The target is thioredoxin from a Terrabacteria group organism, with this sequence: MNKAVHVTTASFEEQVLLSDQTVIVDFYADWCGPCKMLAPVLEQIGNEHGDVKIAKVNVDEEPALAERYRVRGIPYLALFQGGKLSKQVVGYQPKAALERNLGLTAVSS

The starting binder is a nanobody (VHH), with this sequence: QVQLVESGGGLVQAEGSLRLSCLVSGDISGDYAMGWYRQAPGKQREFVARITSGGIIKYADSVRGRFTISKDNSKKTLYLQMGSLQPEDTAVYYCRLGALELYWGQGTQVTVSS

Computed backbone of the complex, before any changes:
Amino acid sequence: MNKAVHVTTASFEEQVLLSDQTVIVDFYADWCGPCKMLAPVLEQIGNEHGDVKIAKVNVDEEPALAERYRVRGIPYLALFQGGKLSKQVVGYQPKAALERNLGLTAVSS
Amino acid sequence: QVQLVESGGGLVQAEGSLRLSCLVSGDISGDYAMGWYRQAPGKQREFVARITSGGIIKYADSVRGRFTISKDNSKKTLYLQMGSLQPEDTAVYYCRLGALELYWGQGTQVTVSS
Repeated sequence: MNKAVHVTTASFEEQVLLSDQTVIVDFYADWCGPCKMLAPVLEQIGNEHGDVKIAKVNVDEEPALAERYRVRGIPYLALFQGGKLSKQVVGYQPKAALERNLGLTAVSS
Repeated sequence: QVQLVESGGGLVQAEGSLRLSCLVSGDISGDYAMGWYRQAPGKQREFVARITSGGIIKYADSVRGRFTISKDNSKKTLYLQMGSLQPEDTAVYYCRLGALELYWGQGTQVTVSS
């Protein structure tokens, strides 16, 4: 069971770029309604996809990270594989659509 | 479409005070947060202070106790009262509005002389 990891500018390299897992980075804010709706969906994905790590970046607290990846809207999901950004999704999507757009194999729970 | 216009920057001596203003034009629906960020030459943009639509305030450790963020909803204006200014506070200060989209102002220069 993989819980989402809170990531800062200081921990981003270790937790995301150097990770052996595929990492979905969720750029969010505490006041963002659609971000709150997405959180349980990402928890399900992390639980169902054992090769996927969920990381969260608070855009209020980490402006340098949000700027680096040109985050212009939230929620913003970035999928990293082998330290490289390979896919991204902006806005809330239901689980199945999110799995398709991030290139994850659908899993029955 | 949302636009942000900062004002109130300038040159001030160490230990002085400034008040920054950020006028919001356009309509905002739903939950949001407004905040101040700053960028010194050659450095990354950093968080200073934020206030949510529900009134929840957060400050960077480096400014806590010296700066006060506030907003006036009727005037659609965000403020930053900066006191006890030091040379290391010198930066371009940016207003940011966060909703579903993130909007930035053009920035206003604050220069603190020693």

The target site spans Trp31, a largely acidic stretch from Val59 to Ala64, and a loop from Val71 to Ile74. The nanobody meets it with its three binding loops (CDR1 to CDR3) and part of its framework. Numbering is sequential along each chain and follows no antibody scheme. Every structure here is predicted, and every effect comes from a computed assessment of the interface, with nothing measured.

What does A99P do in the binder's CDR3?

Computed binding goes down, so the starting design stays. Ala99 only grazes the target's Trp31 and Ile74, yet the proline variant cannot be placed reliably on the target. Proline restricts the backbone, which may disturb the shape of the loop.

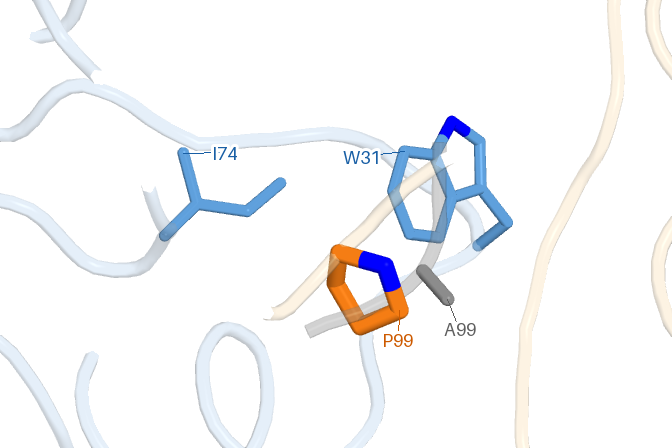
A99P beside target Trp31 and Ile74, with the old side chain gray, the new one orange and the target's residues blue. Only one of the repeated predictions is pictured each time, with dashes for its possible hydrogen bonds; the text goes by what most predictions agree on, which may be fewer bonds.

How do L100Y and E101G fare together?

Predicted affinity falls, and neither is kept. The binder's Leu100 shares a backbone hydrogen bond with target Ile74, while its Glu101 brushes target Arg72 and Gly73. The variant's position is uncertain, and either the bulky ring or the flexible glycine could be responsible.

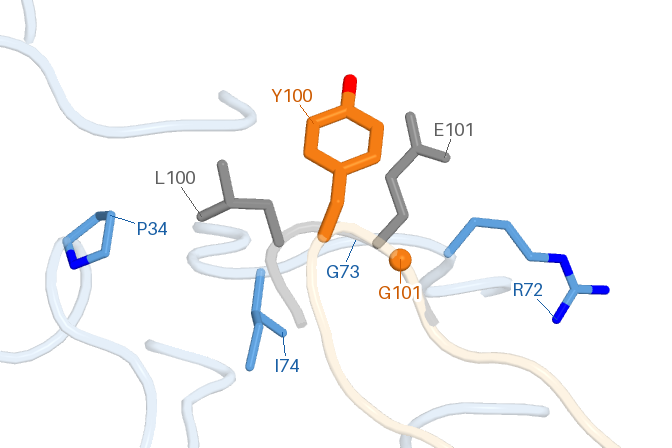
L100Y and E101G with target Pro34, Arg72, Gly73 and Ile74.

What happens with L102R, further along CDR3?

The replacement sends computed binding down and is dropped. Leu102 rests against the target's Val71 and Arg72, with a backbone hydrogen bond to the latter. Arginine yields no dependable arrangement, perhaps because it brings positive charge to a nonpolar contact beside another arginine.

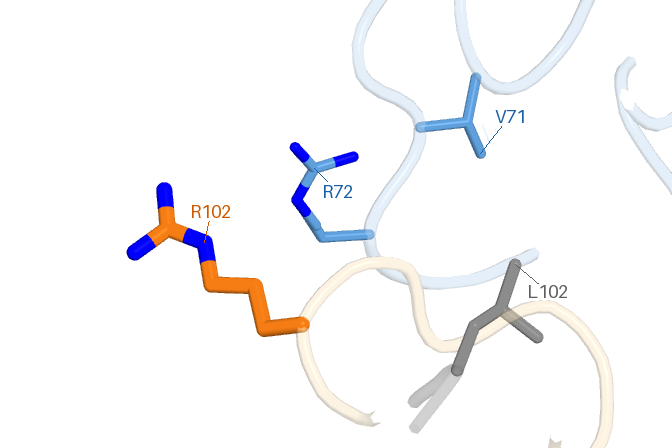
L102R laid onto the earlier design's pose, with target Val71 and Arg72.

What is the effect of G98S?

Predicted affinity holds about level, and the starting design remains the best design so far. Gly98 in CDR3 scarcely reaches the target's Trp31. Serine does lie against that ring, but its polar hydroxyl may offset the benefit of closer contact.

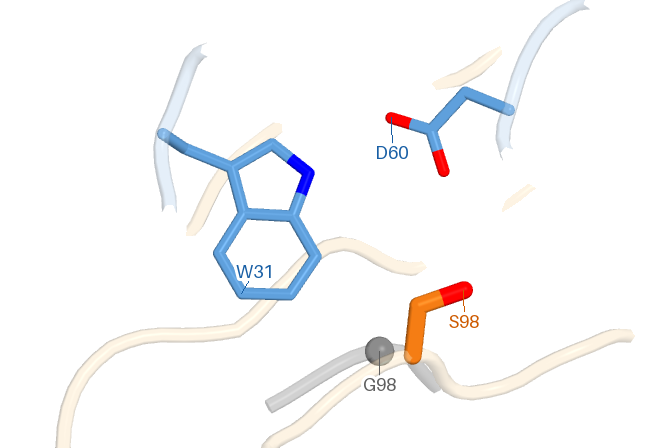
G98S near target Trp31 and Asp60.

And G98A, at the same position?

Computed binding goes up, making this the best design so far. Like serine, alanine turns glycine's faint contact with target Trp31 into a close one. It does so with only a methyl group, which probably suits the aromatic surface better.

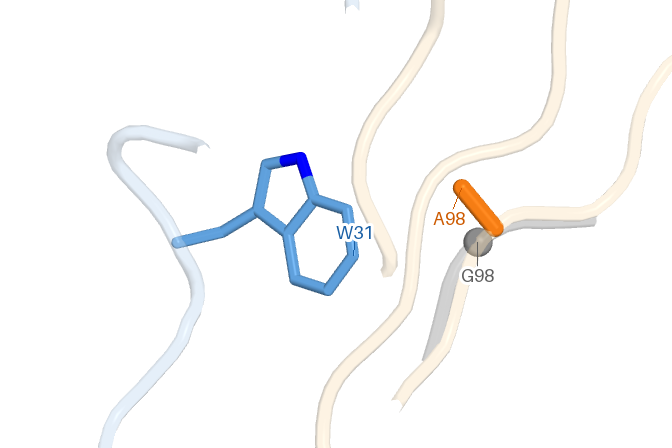
G98A next to target Trp31.

What follows from R50A and T52A in CDR2?

Predicted affinity falls steeply, and both are discarded. The binder's Arg50 forms a salt bridge with target Asp60, and its Thr52 leans on target Trp31. With both shortened, the complex has no reliable arrangement. The lost charge pair is a plausible cause, but the replacements are not tested separately.

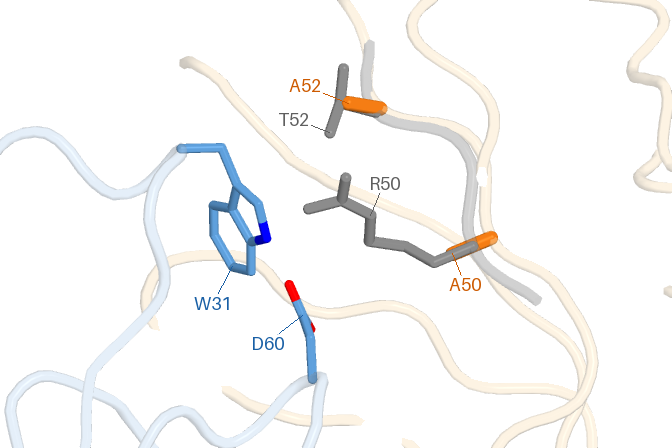
R50A and T52A with target Trp31 and Asp60.

How does the design respond to K58Y?

Computed binding goes down sharply, so lysine stays. Lys58 in CDR2 makes a salt bridge with the target's Glu61. Neutral tyrosine cannot supply that pairing, which may be why the variant's placement becomes uncertain.

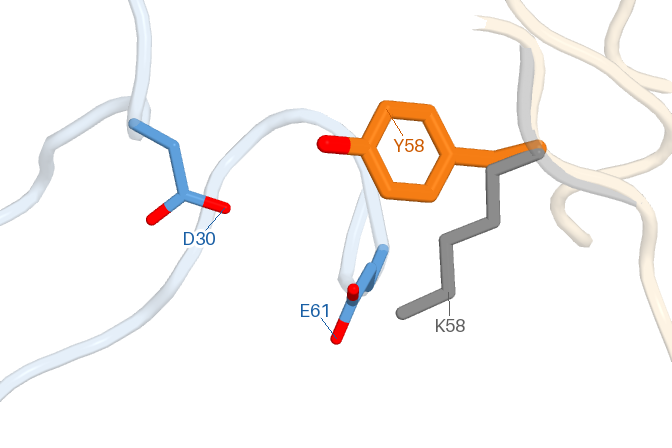
K58Y laid onto the earlier design's pose, with target Asp30 and Glu61.

What about E101L, back in CDR3?

Predicted affinity rises, and Leu101 joins Ala98 in the best design so far. Both glutamate and leucine only skim the target's Arg72 and Gly73, so the contacts do not explain the gain. Despite the nearby arginine, a negative charge appears unnecessary here.

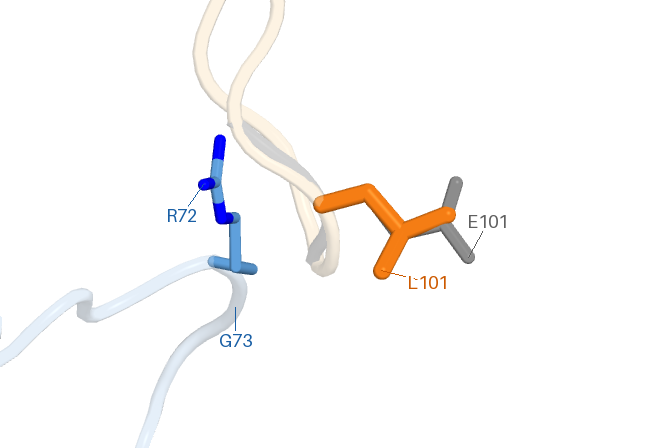
E101L beside target Arg72 and Gly73.

What does L101I change?

Computed binding is about the same, and leucine is retained. Isoleucine, similar in size and also nonpolar, has the same light contact with target Arg72 and Gly73. Elsewhere, the binder's framework Phe47 loses its contact with target Glu61, at no evident net cost.

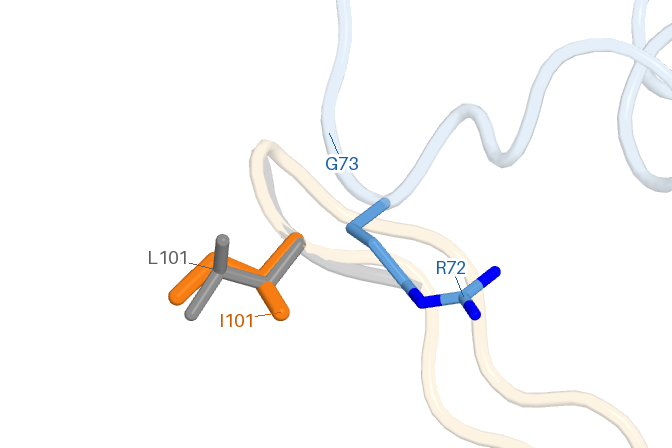
L101I beside target Arg72 and Gly73.

What comes of combining L100R and L102F?

Computed binding goes up, and both are carried forward. Phe102 keeps leucine's contacts with target Val71 and Arg72, including the backbone hydrogen bond, and also reaches target Val59, Gly73 and Ile74. Leu100 lies against target Pro34 and bonds to the Ile74 backbone, whereas Arg100 only brushes target Arg72 to Ile74 in this prediction. The ring's broader fit is a likely source of the gain, though no variant isolates it.

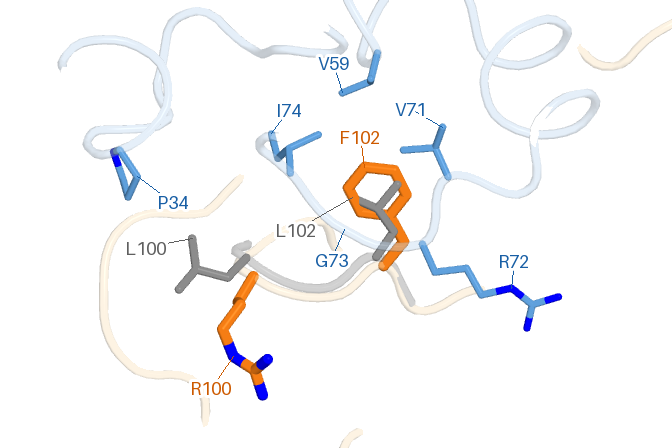
L102F and L100R with target Pro34, Val59, Val71, Arg72, Gly73 and Ile74.

How does A98S fare in this design?

Predicted affinity falls a long way, so alanine stays. Both side chains sit against target Trp31, and the contacts do not account for so large a loss. Serine merely matches glycine in the earlier variant, so both results suggest that a hydroxyl is less welcome here than a plain methyl.

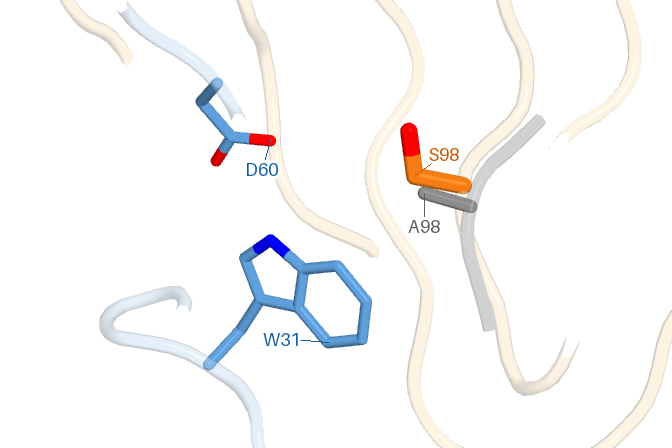
A98S near target Trp31 and Asp60.

What does A33P do in CDR1?

Computed binding goes down, and the variant is set aside. Proline preserves alanine's contact with target Trp31, but the binder's Phe102 no longer rests on target Val71. The rigid ring may shift how the nanobody sits, with effects beyond its own loop.

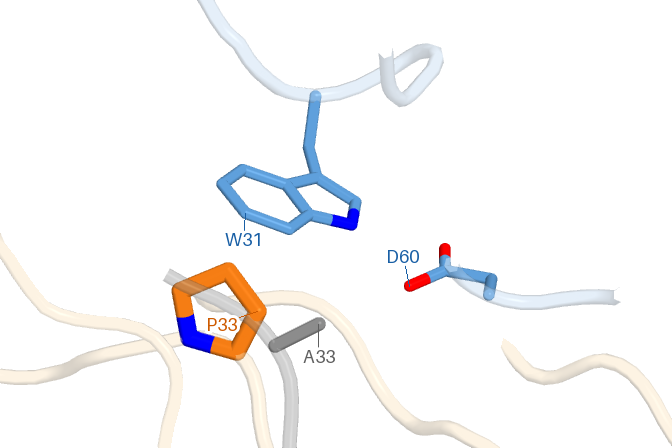
A33P with target Trp31 and Asp60.

What happens when M34L accompanies A99M?

Predicted affinity rises, and both enter the best design so far. Binder position 34, in CDR1, has no consistent target contact with either side chain, and Met99 grazes target Trp31 and Ile74 much as alanine does. The contacts leave the gain unexplained, and neither replacement can take sole credit.

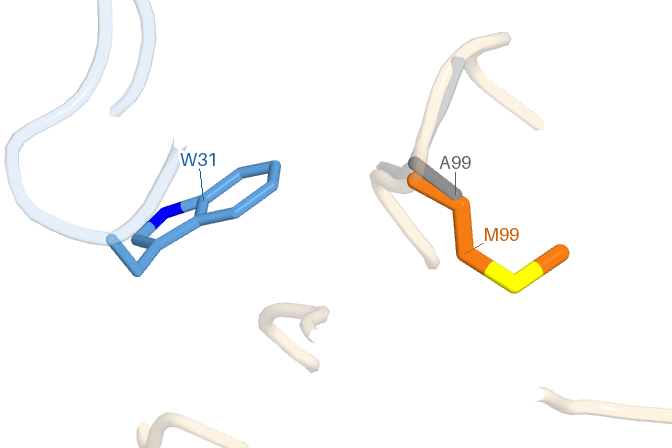
A99M next to target Trp31.

What is the result of R96Y?

Computed binding goes down steeply, so arginine is kept. Arg96 in CDR3 forms a salt bridge with target Asp60 and a hydrogen bond to the backbone of target Val59. Tyrosine lacks the charged tip suited to both jobs, and the variant finds no trustworthy placement.

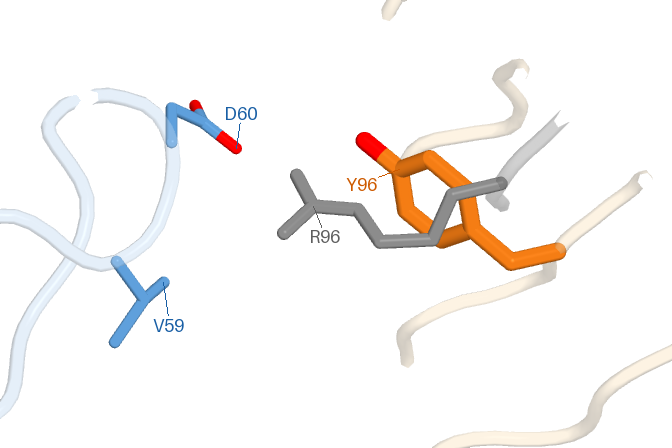
R96Y with target Val59 and Asp60.

How does L101Y compare?

Predicted affinity is essentially unchanged, and Leu101 stays. Tyrosine makes the same glancing contact with target Arg72 and Gly73. With leucine, isoleucine and tyrosine performing alike, this position seems tolerant of different large, uncharged side chains.

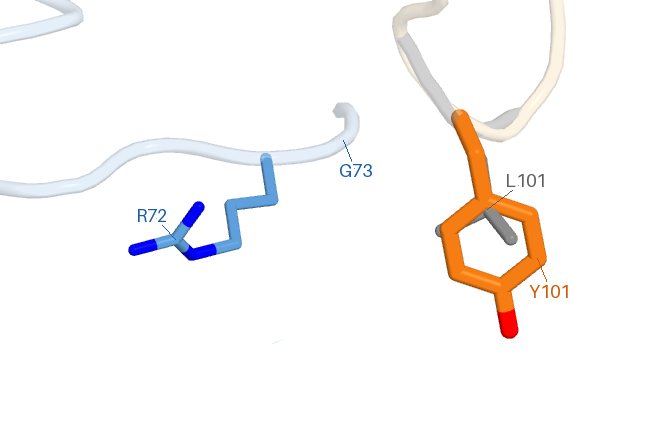
L101Y beside target Arg72 and Gly73.

What does adding a hydroxyl through F102Y do?

Computed binding goes down by a wide margin, and phenylalanine remains. Tyrosine keeps the contact with target Val59 but loses the close fit along target Val71 to Ile74, including the backbone bond to Arg72. A backbone bond from binder Arg100 to target Ile74, present in the best design so far, also disappears. The hydroxyl may be too polar or bulky for this spot, displacing CDR3.

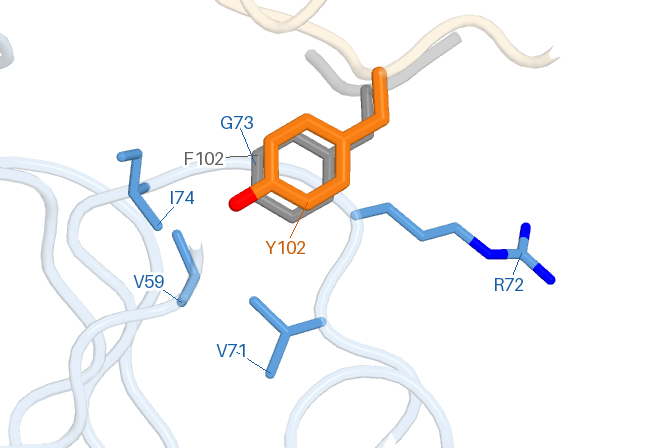
F102Y with target Val59, Val71, Arg72, Gly73 and Ile74.

What about M99P together with R100L?

Predicted affinity falls sharply, and the pair is dropped. The binder's Met99 lightly meets target Trp31 and Ile74, and its Arg100 bonds to the Ile74 backbone, but the variant cannot be positioned with confidence. Proline is the likelier culprit, since A99P alone also does worse and Leu100 makes that bond in earlier designs.

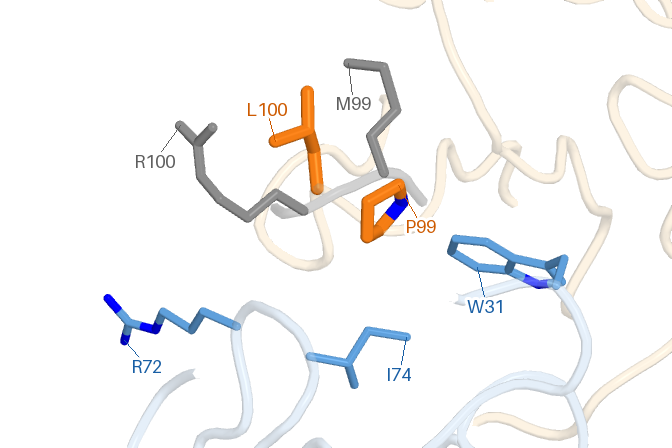
M99P and R100L laid onto the earlier design's pose, with target Trp31, Arg72 and Ile74.

How does R96N turn out?

Computed binding goes far down, and Arg96 again stays. The variant has no reliable placement. Asparagine can form hydrogen bonds but is short and neutral, so this result and R96Y suggest that engaging target Val59 and Asp60 takes arginine's charge and shape.

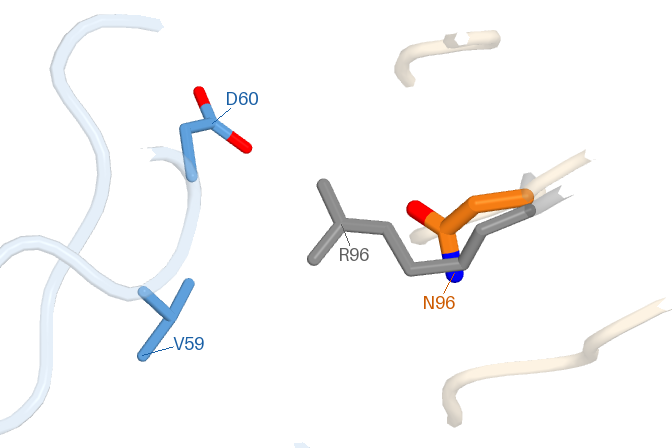
R96N with target Val59 and Asp60.

What is the effect of F102E?

Predicted affinity falls heavily, and the replacement is not kept. Phe102 covers target Val59 and the Val71 to Ile74 loop, whereas glutamate leaves the whole arrangement uncertain. As arginine also does poorly here, the spot appears to disfavor either charge.

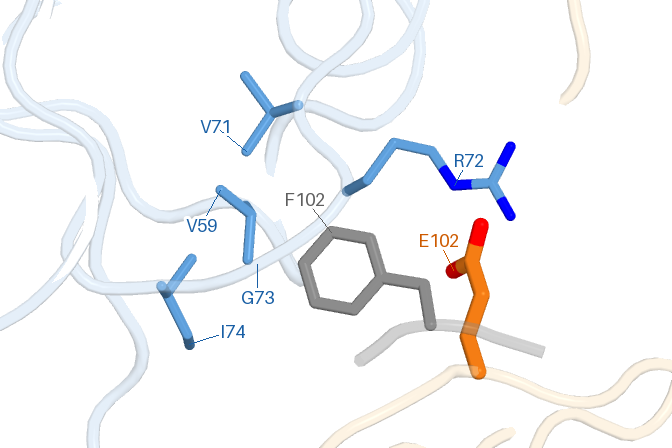
F102E with target Val59, Val71, Arg72, Gly73 and Ile74.

Which design comes out best overall?

It carries M34L, G98A, A99M, L100R, E101L and L102F. Its computed binding is far above that of the start, and its interface is predicted with confidence.

Its sequence is: QVQLVESGGGLVQAEGSLRLSCLVSGDISGDYALGWYRQAPGKQREFVARITSGGIIKYADSVRGRFTISKDNSKKTLYLQMGSLQPEDTAVYYCRLAMRLFYWGQGTQVTVSS

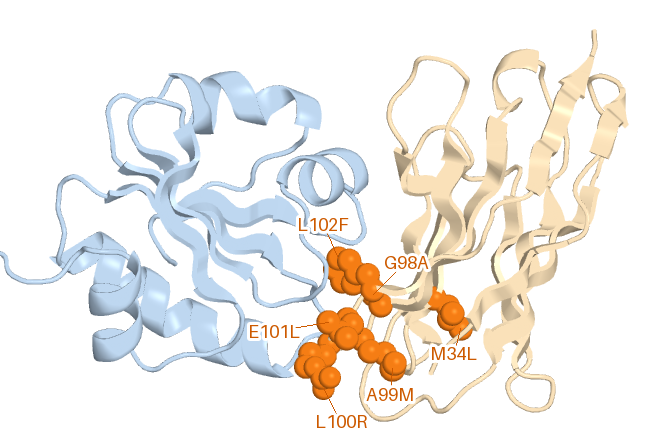
The whole final complex, with the target pale blue, the binder pale orange and the side chains that differ from the start as orange spheres.

What does this target want from a binder?

The predictions favor positive charges facing the acidic patch. The binder's Arg50 and Arg96 pair with target Asp60, and its Lys58 pairs with target Asp30 and Glu61. Every variant removing one of these charges loses much predicted affinity, although Arg50 is changed only alongside Thr52. The binder's framework Tyr37, Gln44 and Phe47 also contact the target's Asp60 to Ala64 stretch, but are never varied.

Around target Trp31, which meets the binder's Asp31, Ala33, Thr52 and Ala98, the predictions favor small side chains, with alanine preferred to glycine or serine at 98. Along the target's Val71 to Ile74 loop, they favor backbone hydrogen bonds from binder positions 100 and 102, with a nonpolar phenylalanine ring at 102. Binder position 101 is more forgiving, accepting several large, uncharged residues.

On this computed evidence, the things to avoid in the binder are losing the salt bridges, proline at 33 or 99, a hydroxyl at 98 or 102, and either charge at 102.